The surface this nanobody covered on its target, a DUF1653 domain-containing protein, had two parts: a C-terminal helix with a row of aliphatic side chains, and a neighbouring patch of strands and loops that mixed lysines with hydrophobic residues.

Target sequence: MERNIDNLKGKVVKHFKGKLYLVLDVAKHSETMEELVVYKALYGEFGIFVRPLDMFLSKVDTEKYPNCTQKYRFQEISEEDTKLIQNVIIK

Starting nanobody: ELQLVESGGGLVQAGGSLTVSCAASGRSISDFARAWSRQAPGKERELVAGINPDGHTVYADTVKGRFTISRDNAKNTLYLQMNSLKPEDTAMYYCAAINLGSEDEEEFGIYWGQGTQVTVSG

Folding the sequences together gives this model.
Amino acid sequence: MERNIDNLKGKVVKHFKGKLYLVLDVAKHSETMEELVVYKALYGEFGIFVRPLDMFLSKVDTEKYPNCTQKYRFQEISEEDTKLIQNVIIK
Amino acid sequence: ELQLVESGGGLVQAGGSLTVSCAASGRSISDFARAWSRQAPGKERELVAGINPDGHTVYADTVKGRFTISRDNAKNTLYLQMNSLKPEDTAMYYCAAINLGSEDEEEFGIYWGQGTQVTVSG
Repeated sequence: MERNIDNLKGKVVKHFKGKLYLVLDVAKHSETMEELVVYKALYGEFGIFVRPLDMFLSKVDTEKYPNCTQKYRFQEISEEDTKLIQNVIIK
Repeated sequence: ELQLVESGGGLVQAGGSLTVSCAASGRSISDFARAWSRQAPGKERELVAGINPDGHTVYADTVKGRFTISRDNAKNTLYLQMNSLKPEDTAMYYCAAINLGSEDEEEFGIYWGQGTQVTVSG
């Protein structure tokens, strides 16, 4: 299965370069109807970003990043770690 | 290598007070979020209190008004002041340091100490 954005909404994910984000929702571009994942950085100024759904759900390019051990560009972290981050950082 | 060592645990009577400390070594944790969690026998580890790098604090409902998290960045140390202790507060208390990373170079990491036992009799 498994890569369904509905399973990621409200979850903390790690980008393969090591940064954390909170997945907020999926929006549609009002003119093109492209689906965009809305997500919030959990570092720096905690900015809000969007990314095309297919790109957000995609795998790491192993030719460009051969030493990366993470399969997906954005990978959910453990539930225990999610609870800690949500309670200390987000709240 | 970052190491976290908790101290100050012990046996205390119900209604009493105790301060536990967490000393960090190997690197500064001033920019990390920090937390105390606890685990009683047969139960899951639960958050007790947290403090983020800009000083904002959070507390579990079960300890609000009784416990106070604080930090001394110059000493690289985290504290938990526990007042009005109850037998239900009996647990191993763990210090956590949470590196959220930076835009430029650091990766996410969570680091845990080995814990200090707090036992409340009564």

All structures here were modelled, and every verdict on binding is a prediction drawn from them, not a measurement. Numbering runs sequentially along each chain, without an antibody scheme.

At the start, binder A33, L47, I98, L100, I110 and W112 lay against the helix, while CDR3 also reached across to target G18, K19, L20 and Y43. Each mutant was made from the best design up to that point, called the parent sequence.

The first mutant changed I to L at position 98 and E to D at position 107, both in CDR3. I98 had rested on target L84, and E107 on target G18. With these substitutions, the predicted interaction was undisturbed, and neither was kept. L98 reached target L84, I85 and I89, while the shorter D107 only grazed target K17 and G18, so a gain and a loss may have cancelled.

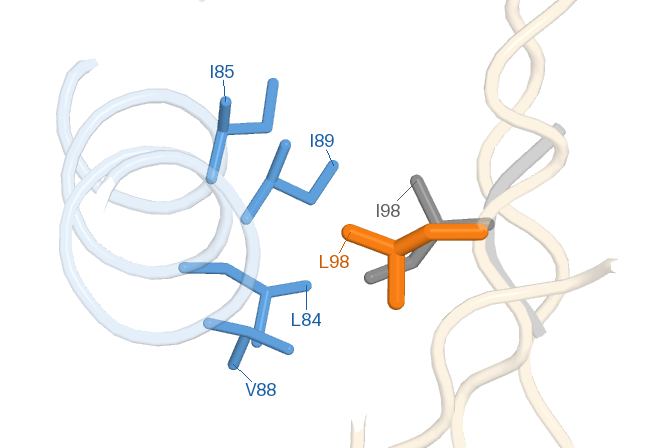
I to L at position 98 beside target L84, I85, V88 and I89, with the old side chain gray, the new one orange and target residues blue. The close-ups each come from a single predicted structure, whose polar contacts are dashed; the text counts only contacts that most of the models share.

Next came L to F at position 100 and F to H at position 108. L100 had touched target I89, while F108 had lain against target L20 and I85 and made a backbone hydrogen bond with G18. The pair was likely a wash in the model, and the parent sequence stayed. F100 spread over target L42, F46, I85 and I89, but H108 met only target K19. The extra packing at 100 perhaps offset what was lost at 108.

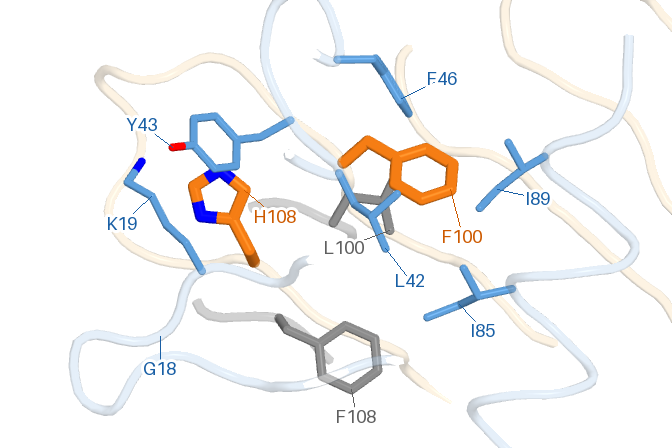
L to F at position 100 and F to H at position 108, among target G18, K19, L42, Y43, F46, I85 and I89.

In CDR1, D to N at position 31 accompanied A to T at position 33. D31 had no lasting partner, and A33 sat against target I89. Against the target, this made for an essentially unchanged binder by prediction, and it was set aside. N31 stayed out of the interface, and T33 added target V88 without evident benefit.

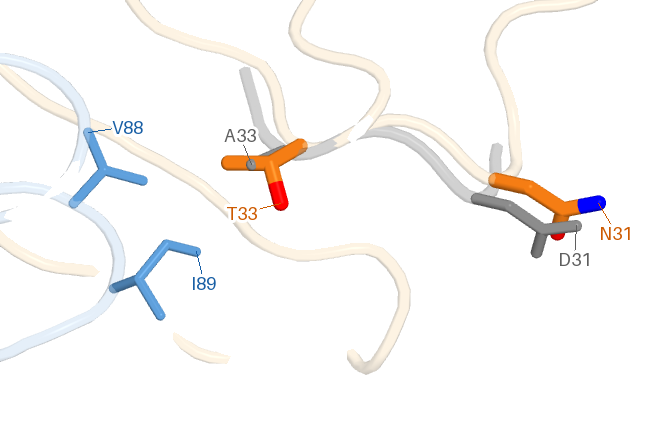
A to T at position 33 and D to N at position 31, with target V88 and I89.

I to K at position 110 replaced a CDR3 side chain that lay on target D81 and L84. Due to this substitution, the predicted interaction was undermined. The mutant could not be placed reliably, so its contacts were unknown. Lysine might seem a good partner for target D81, but losing nonpolar packing on the helix probably mattered more.

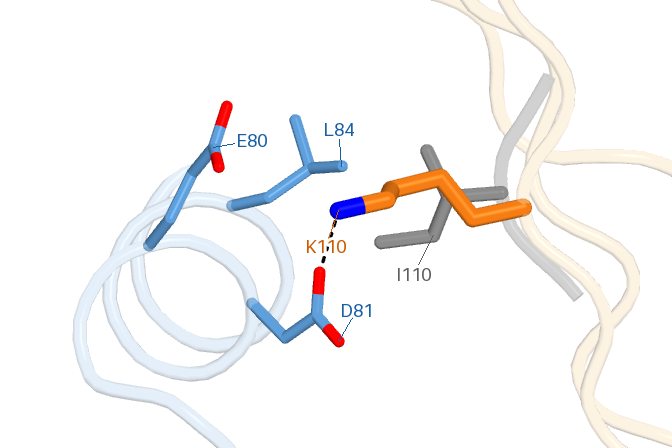
I to K at position 110, with target E80, D81 and L84.

Another mutant combined I to V at position 98 with E to Y at position 107, where the old residues touched target L84 and G18 respectively. The prediction marked this as a likely setback. V98 still met target L84 and also I89, but Y107 found no stable partner, and binder F108 lost its backbone bond to target G18. That suggested a loosened loop, although neither substitution was tested alone.

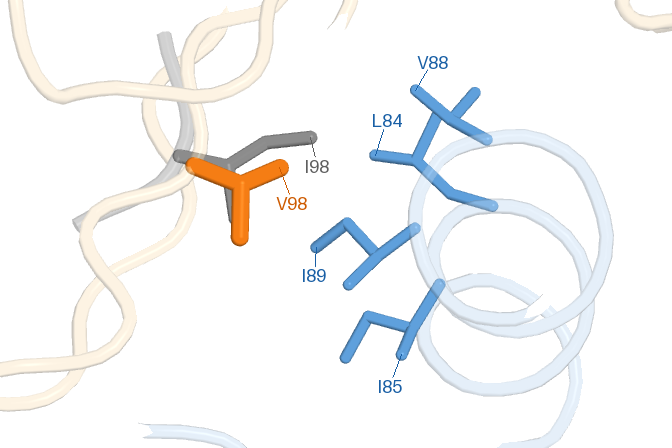
I to V at position 98, facing target L84, I85, V88 and I89.

F to M at position 108 removed the ring that had contacted target L20 and I85. Against the target, this made for a better predicted binder, which became the parent sequence. M108 kept the backbone bond with target G18, added one to K14, and settled among target K19, L20, L42 and Y43. Binder E107 also gained a salt bridge to target K14. A flexible, unbranched side chain probably let the loop fit this patch more closely than a rigid ring had.

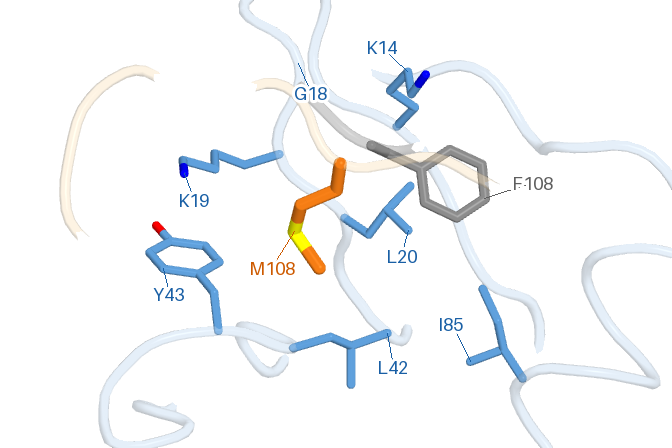
F to M at position 108, with target K14, G18, K19, L20, L42, Y43 and I85.

N to R at position 52, in CDR2, was then paired with E to Q at position 103, in CDR3. N52 had only brushed target V88 and I89, as E103 had target K19. Due to the pair, the modelled interaction was reinforced, and both were carried forward. R52 hydrogen-bonded to the backbone of target V88, and Q103 made a backbone hydrogen bond to target K19. Arginine suits the exposed carbonyls at a helix's C-terminal end, though either substitution could have supplied the gain.

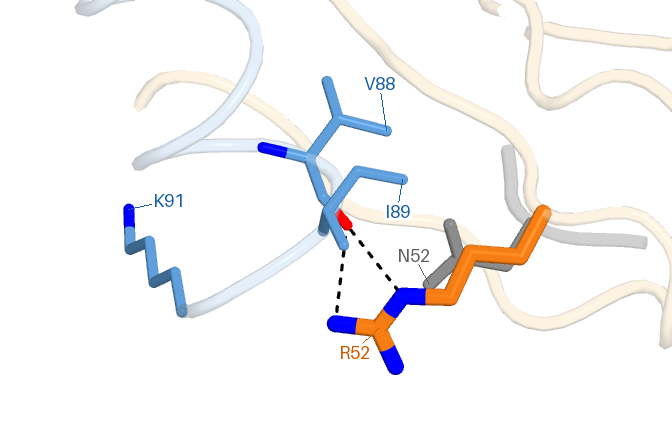
N to R at position 52, near target V88, I89 and K91.

M to L at position 108 altered the residue lodged among target K19, L20, L42 and Y43. This was likely a setback for computed binding. L108 merely skimmed target K14, and binder E107 lost its salt bridge to that lysine. Since leucine is also hydrophobic, its branching and shorter reach were the probable trouble.

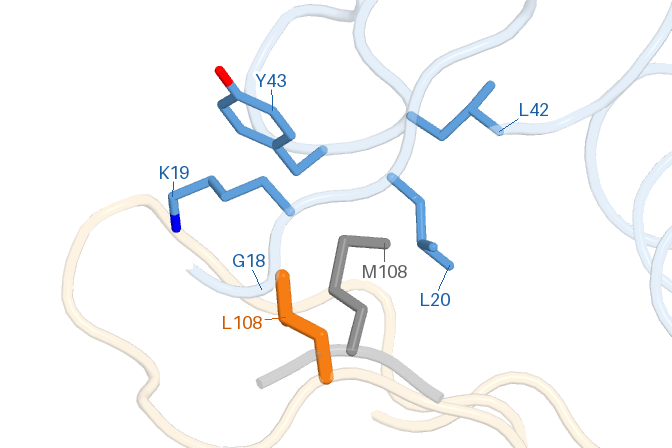
M to L at position 108, with target G18, K19, L20, L42 and Y43.

Q to V at position 103 changed a residue whose backbone bonded to target K19. Against the target, valine made for a worse binder in the prediction. V103 held no steady contact, and binder G101 also lost its bond to target K19. A side chain branched next to the backbone may have favored a different loop shape.

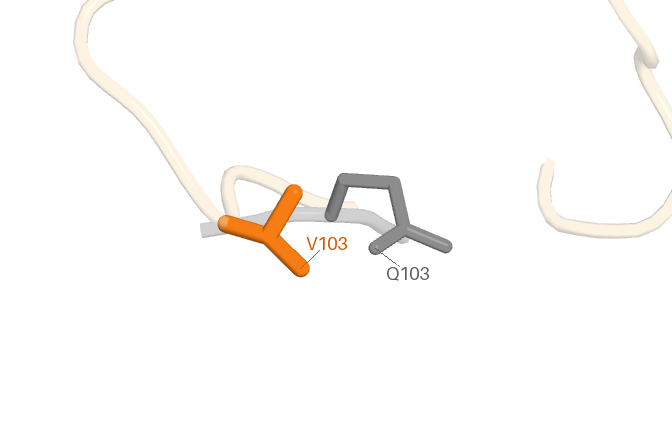
Q to V at position 103, with no target residue near enough to draw.

G to E at position 101 came with E to R at position 106. Both old residues had made backbone hydrogen bonds to target K19. The computed interaction was undisturbed by the exchange, so the parent sequence stood. E101 leaned on target Y43 and bonded to the backbone of target G44, while R106 had no regular partner. The new contacts may have balanced the loss of the salt bridge between binder E107 and target K14.

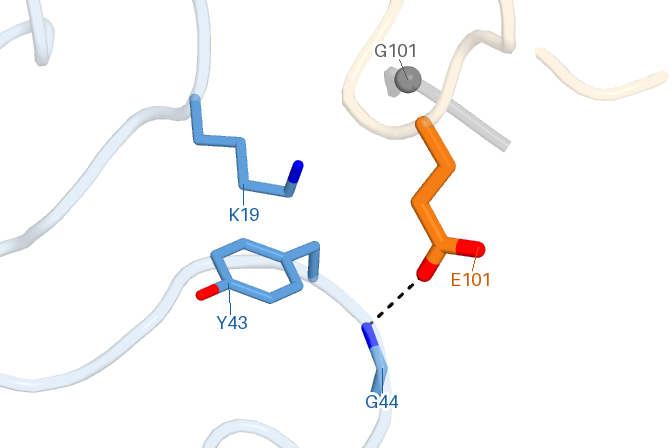
G to E at position 101, beside target K19, Y43 and G44.

The next mutant carried R to S at position 52 and I to F at position 98. R52 had bonded to target V88, and I98 by now covered target L84, I85, V88 and I89. Together they were likely a major setback, according to the model. S52 lost hold of the target, whereas F98 touched the same residues as isoleucine had. Losing arginine's reach was the more visible explanation, but the bulky ring may also have fitted poorly.

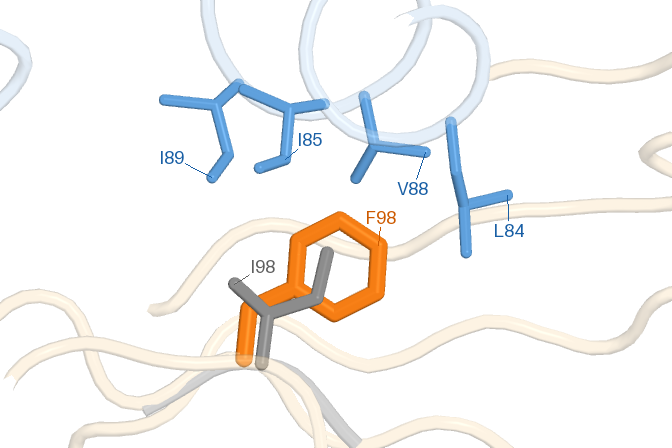
I to F at position 98, against target L84, I85, V88 and I89.

V to N at position 58, in CDR2, was tried with I to L at position 110. V58 had lightly touched target N87 and V88, and I110 lay on target D81, L84 and I85. Against the target, these made for a worse predicted binder. N58 only grazed target N87, L110 no longer reached target I85, and binder E107 and M108 lost their bonds to target K14. New backbone bonds elsewhere in CDR3 apparently did not compensate.

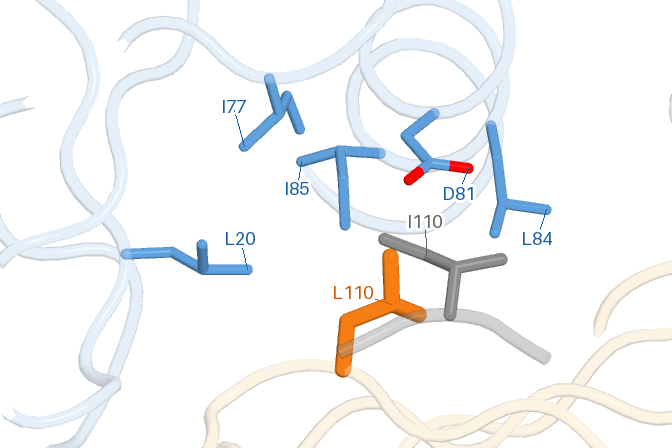
I to L at position 110, with target L20, I77, D81, L84 and I85.

E to Y at position 106 was combined with I to V at position 110. The backbone of E106 had bonded to target K19, and I110 had contacted target D81, L84 and I85. Due to these substitutions, the predicted interaction was reinforced, and both entered the parent sequence. Y106 made no lasting contact, V110 kept isoleucine's partners, and binder R52 gained a bond to the backbone of target I89. Valine may have seated the helix better, but some CDR3 backbone bonds disappeared, and the contacts did not clearly explain the gain.

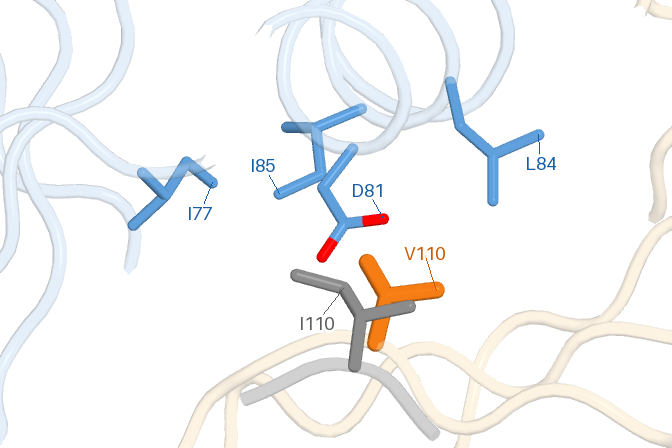
I to V at position 110, with target I77, D81, L84 and I85.

Then came L to W at position 100 and V to H at position 110. L100 had rested on target I89, and V110 on target D81, L84 and I85. This was likely a severe setback for predicted binding. No trustworthy arrangement of the complex emerged, so crowding by the larger rings, or histidine's polarity, could only be guessed at as causes.

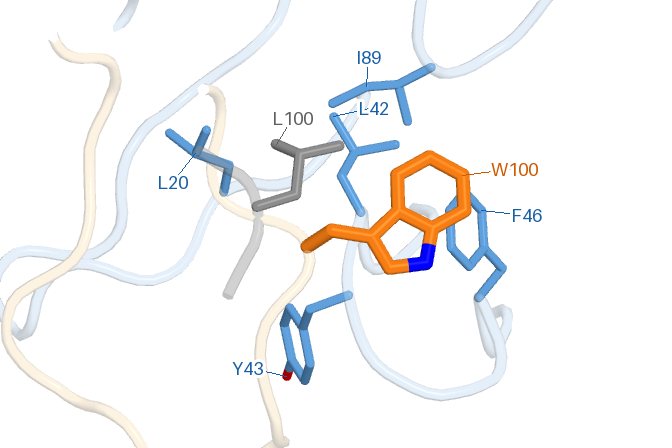
L to W at position 100, with target L20, L42, Y43, F46 and I89.

A to G at position 35, in CDR1, accompanied L to D at position 100. A35 had just brushed target L84 and V88, while L100 sat on target I89. Against the target, the pair made for a much worse modelled binder. G35 had no stable contact, D100 barely reached target L42 and Y43, and binder R52 lost its bond to target I89. A carboxylate was probably costly in these greasy surroundings, and glycine may have added unwanted flexibility.

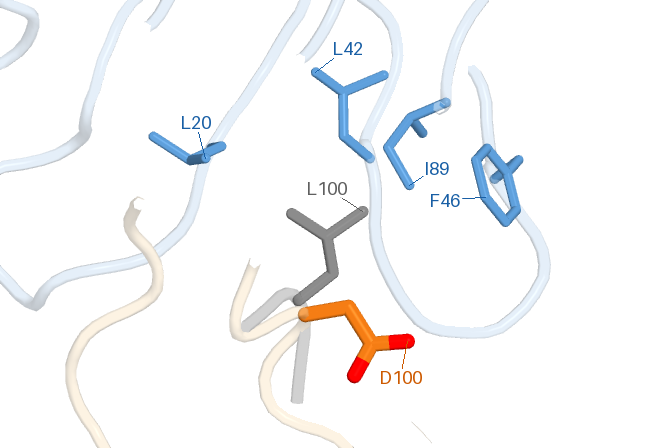
L to D at position 100, among target L20, L42, F46 and I89.

R to W at position 52 went in with M to E at position 108. R52 had bonded to the backbone of target V88, I89 and K91, and M108 had nestled against target K19, L20 and Y43. Due to these substitutions, the computed interaction was badly undermined. W52 touched target F46 and I89 but retained only the V88 bond, and E108 scarcely met target K14. Nearby lysines apparently could not make glutamate a substitute for methionine's packing, though the blame could not be divided between the positions.

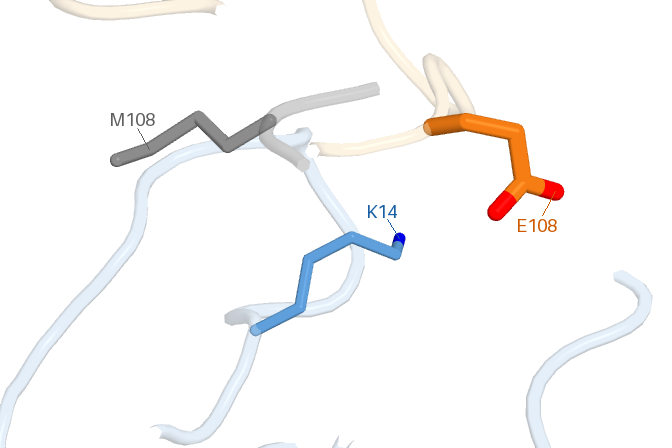
M to E at position 108 near target K14, with the old binder laid onto the new pose.

L to Y at position 100 was paired with M to R at position 108, replacing the partner of target I89 and that of target K19, L20 and Y43. By prediction this was likely a wash, and it was not kept. Y100 covered target F46 and I89. R108 preserved the backbone bond to target K14 and lay along target G18 and L20, despite the like charge of K19 close by. Arginine's long aliphatic stem may have stood in for methionine.

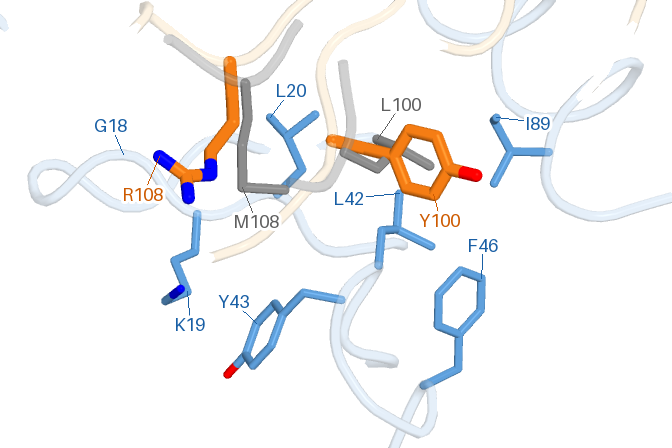
M to R at position 108 and L to Y at position 100, with target G18, K19, L20, L42, Y43, F46 and I89.

A to L at position 33 enlarged a CDR1 residue that only skimmed target V88 and I89. Against the target, this made for a far worse predicted binder. L33 pressed on target V88, binder I98 lost target I89, and binder H56 and V58 picked up target K91. Since the smaller threonine had been tolerated earlier, leucine probably exceeded the available room and shifted the helix.

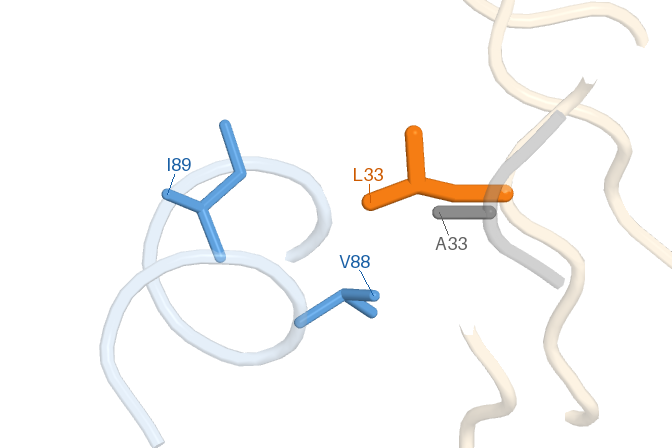
A to L at position 33, beside target V88 and I89.

The best design overall carried N to R at position 52, E to Q at position 103, E to Y at position 106, F to M at position 108 and I to V at position 110. It was predicted to bind far better than the starting nanobody, with a confidently modelled interface.

Final sequence: ELQLVESGGGLVQAGGSLTVSCAASGRSISDFARAWSRQAPGKERELVAGIRPDGHTVYADTVKGRFTISRDNAKNTLYLQMNSLKPEDTAMYYCAAINLGSQDEYEMGVYWGQGTQVTVSG

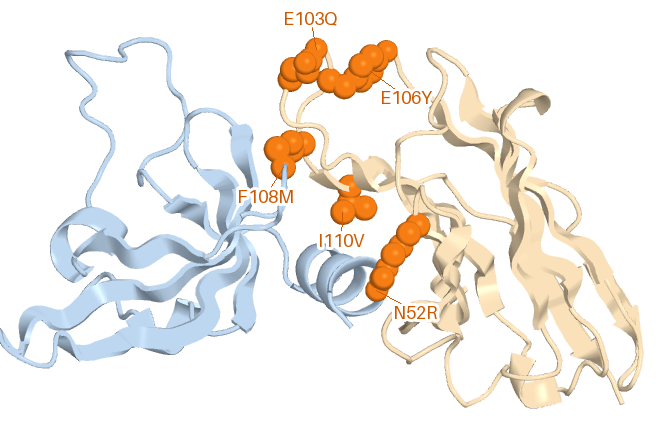
The whole final complex, with the target pale blue, the binder pale orange and side chains that differ from the start as orange spheres.

For this target, the predictions favored moderately sized hydrophobic side chains along the helix, with binder I98, L100 and V110 covering target L84, I85, V88 and I89. Position 110 did best with beta-branched valine or isoleucine, and position 100 also accepted phenylalanine or tyrosine in paired substitutions. The best designs had R52 donating hydrogen bonds to the helix end. The unvaried framework added packing through L47 and W112, plus salt bridges from E44 to target K83 and from R45 to target E80. On the neighbouring patch, the models preferred a long, flexible side chain at 108, especially methionine, with E107 paired to target K14.

The clearest things to avoid, each predicted to hurt on its own, were leucine at 33 or 108, valine at 103 and lysine at 110. Acidic residues at 100 or 108, replacement of R52, and the rings of F98, W100 and H110 also looked unfavorable, though that evidence came only from paired substitutions.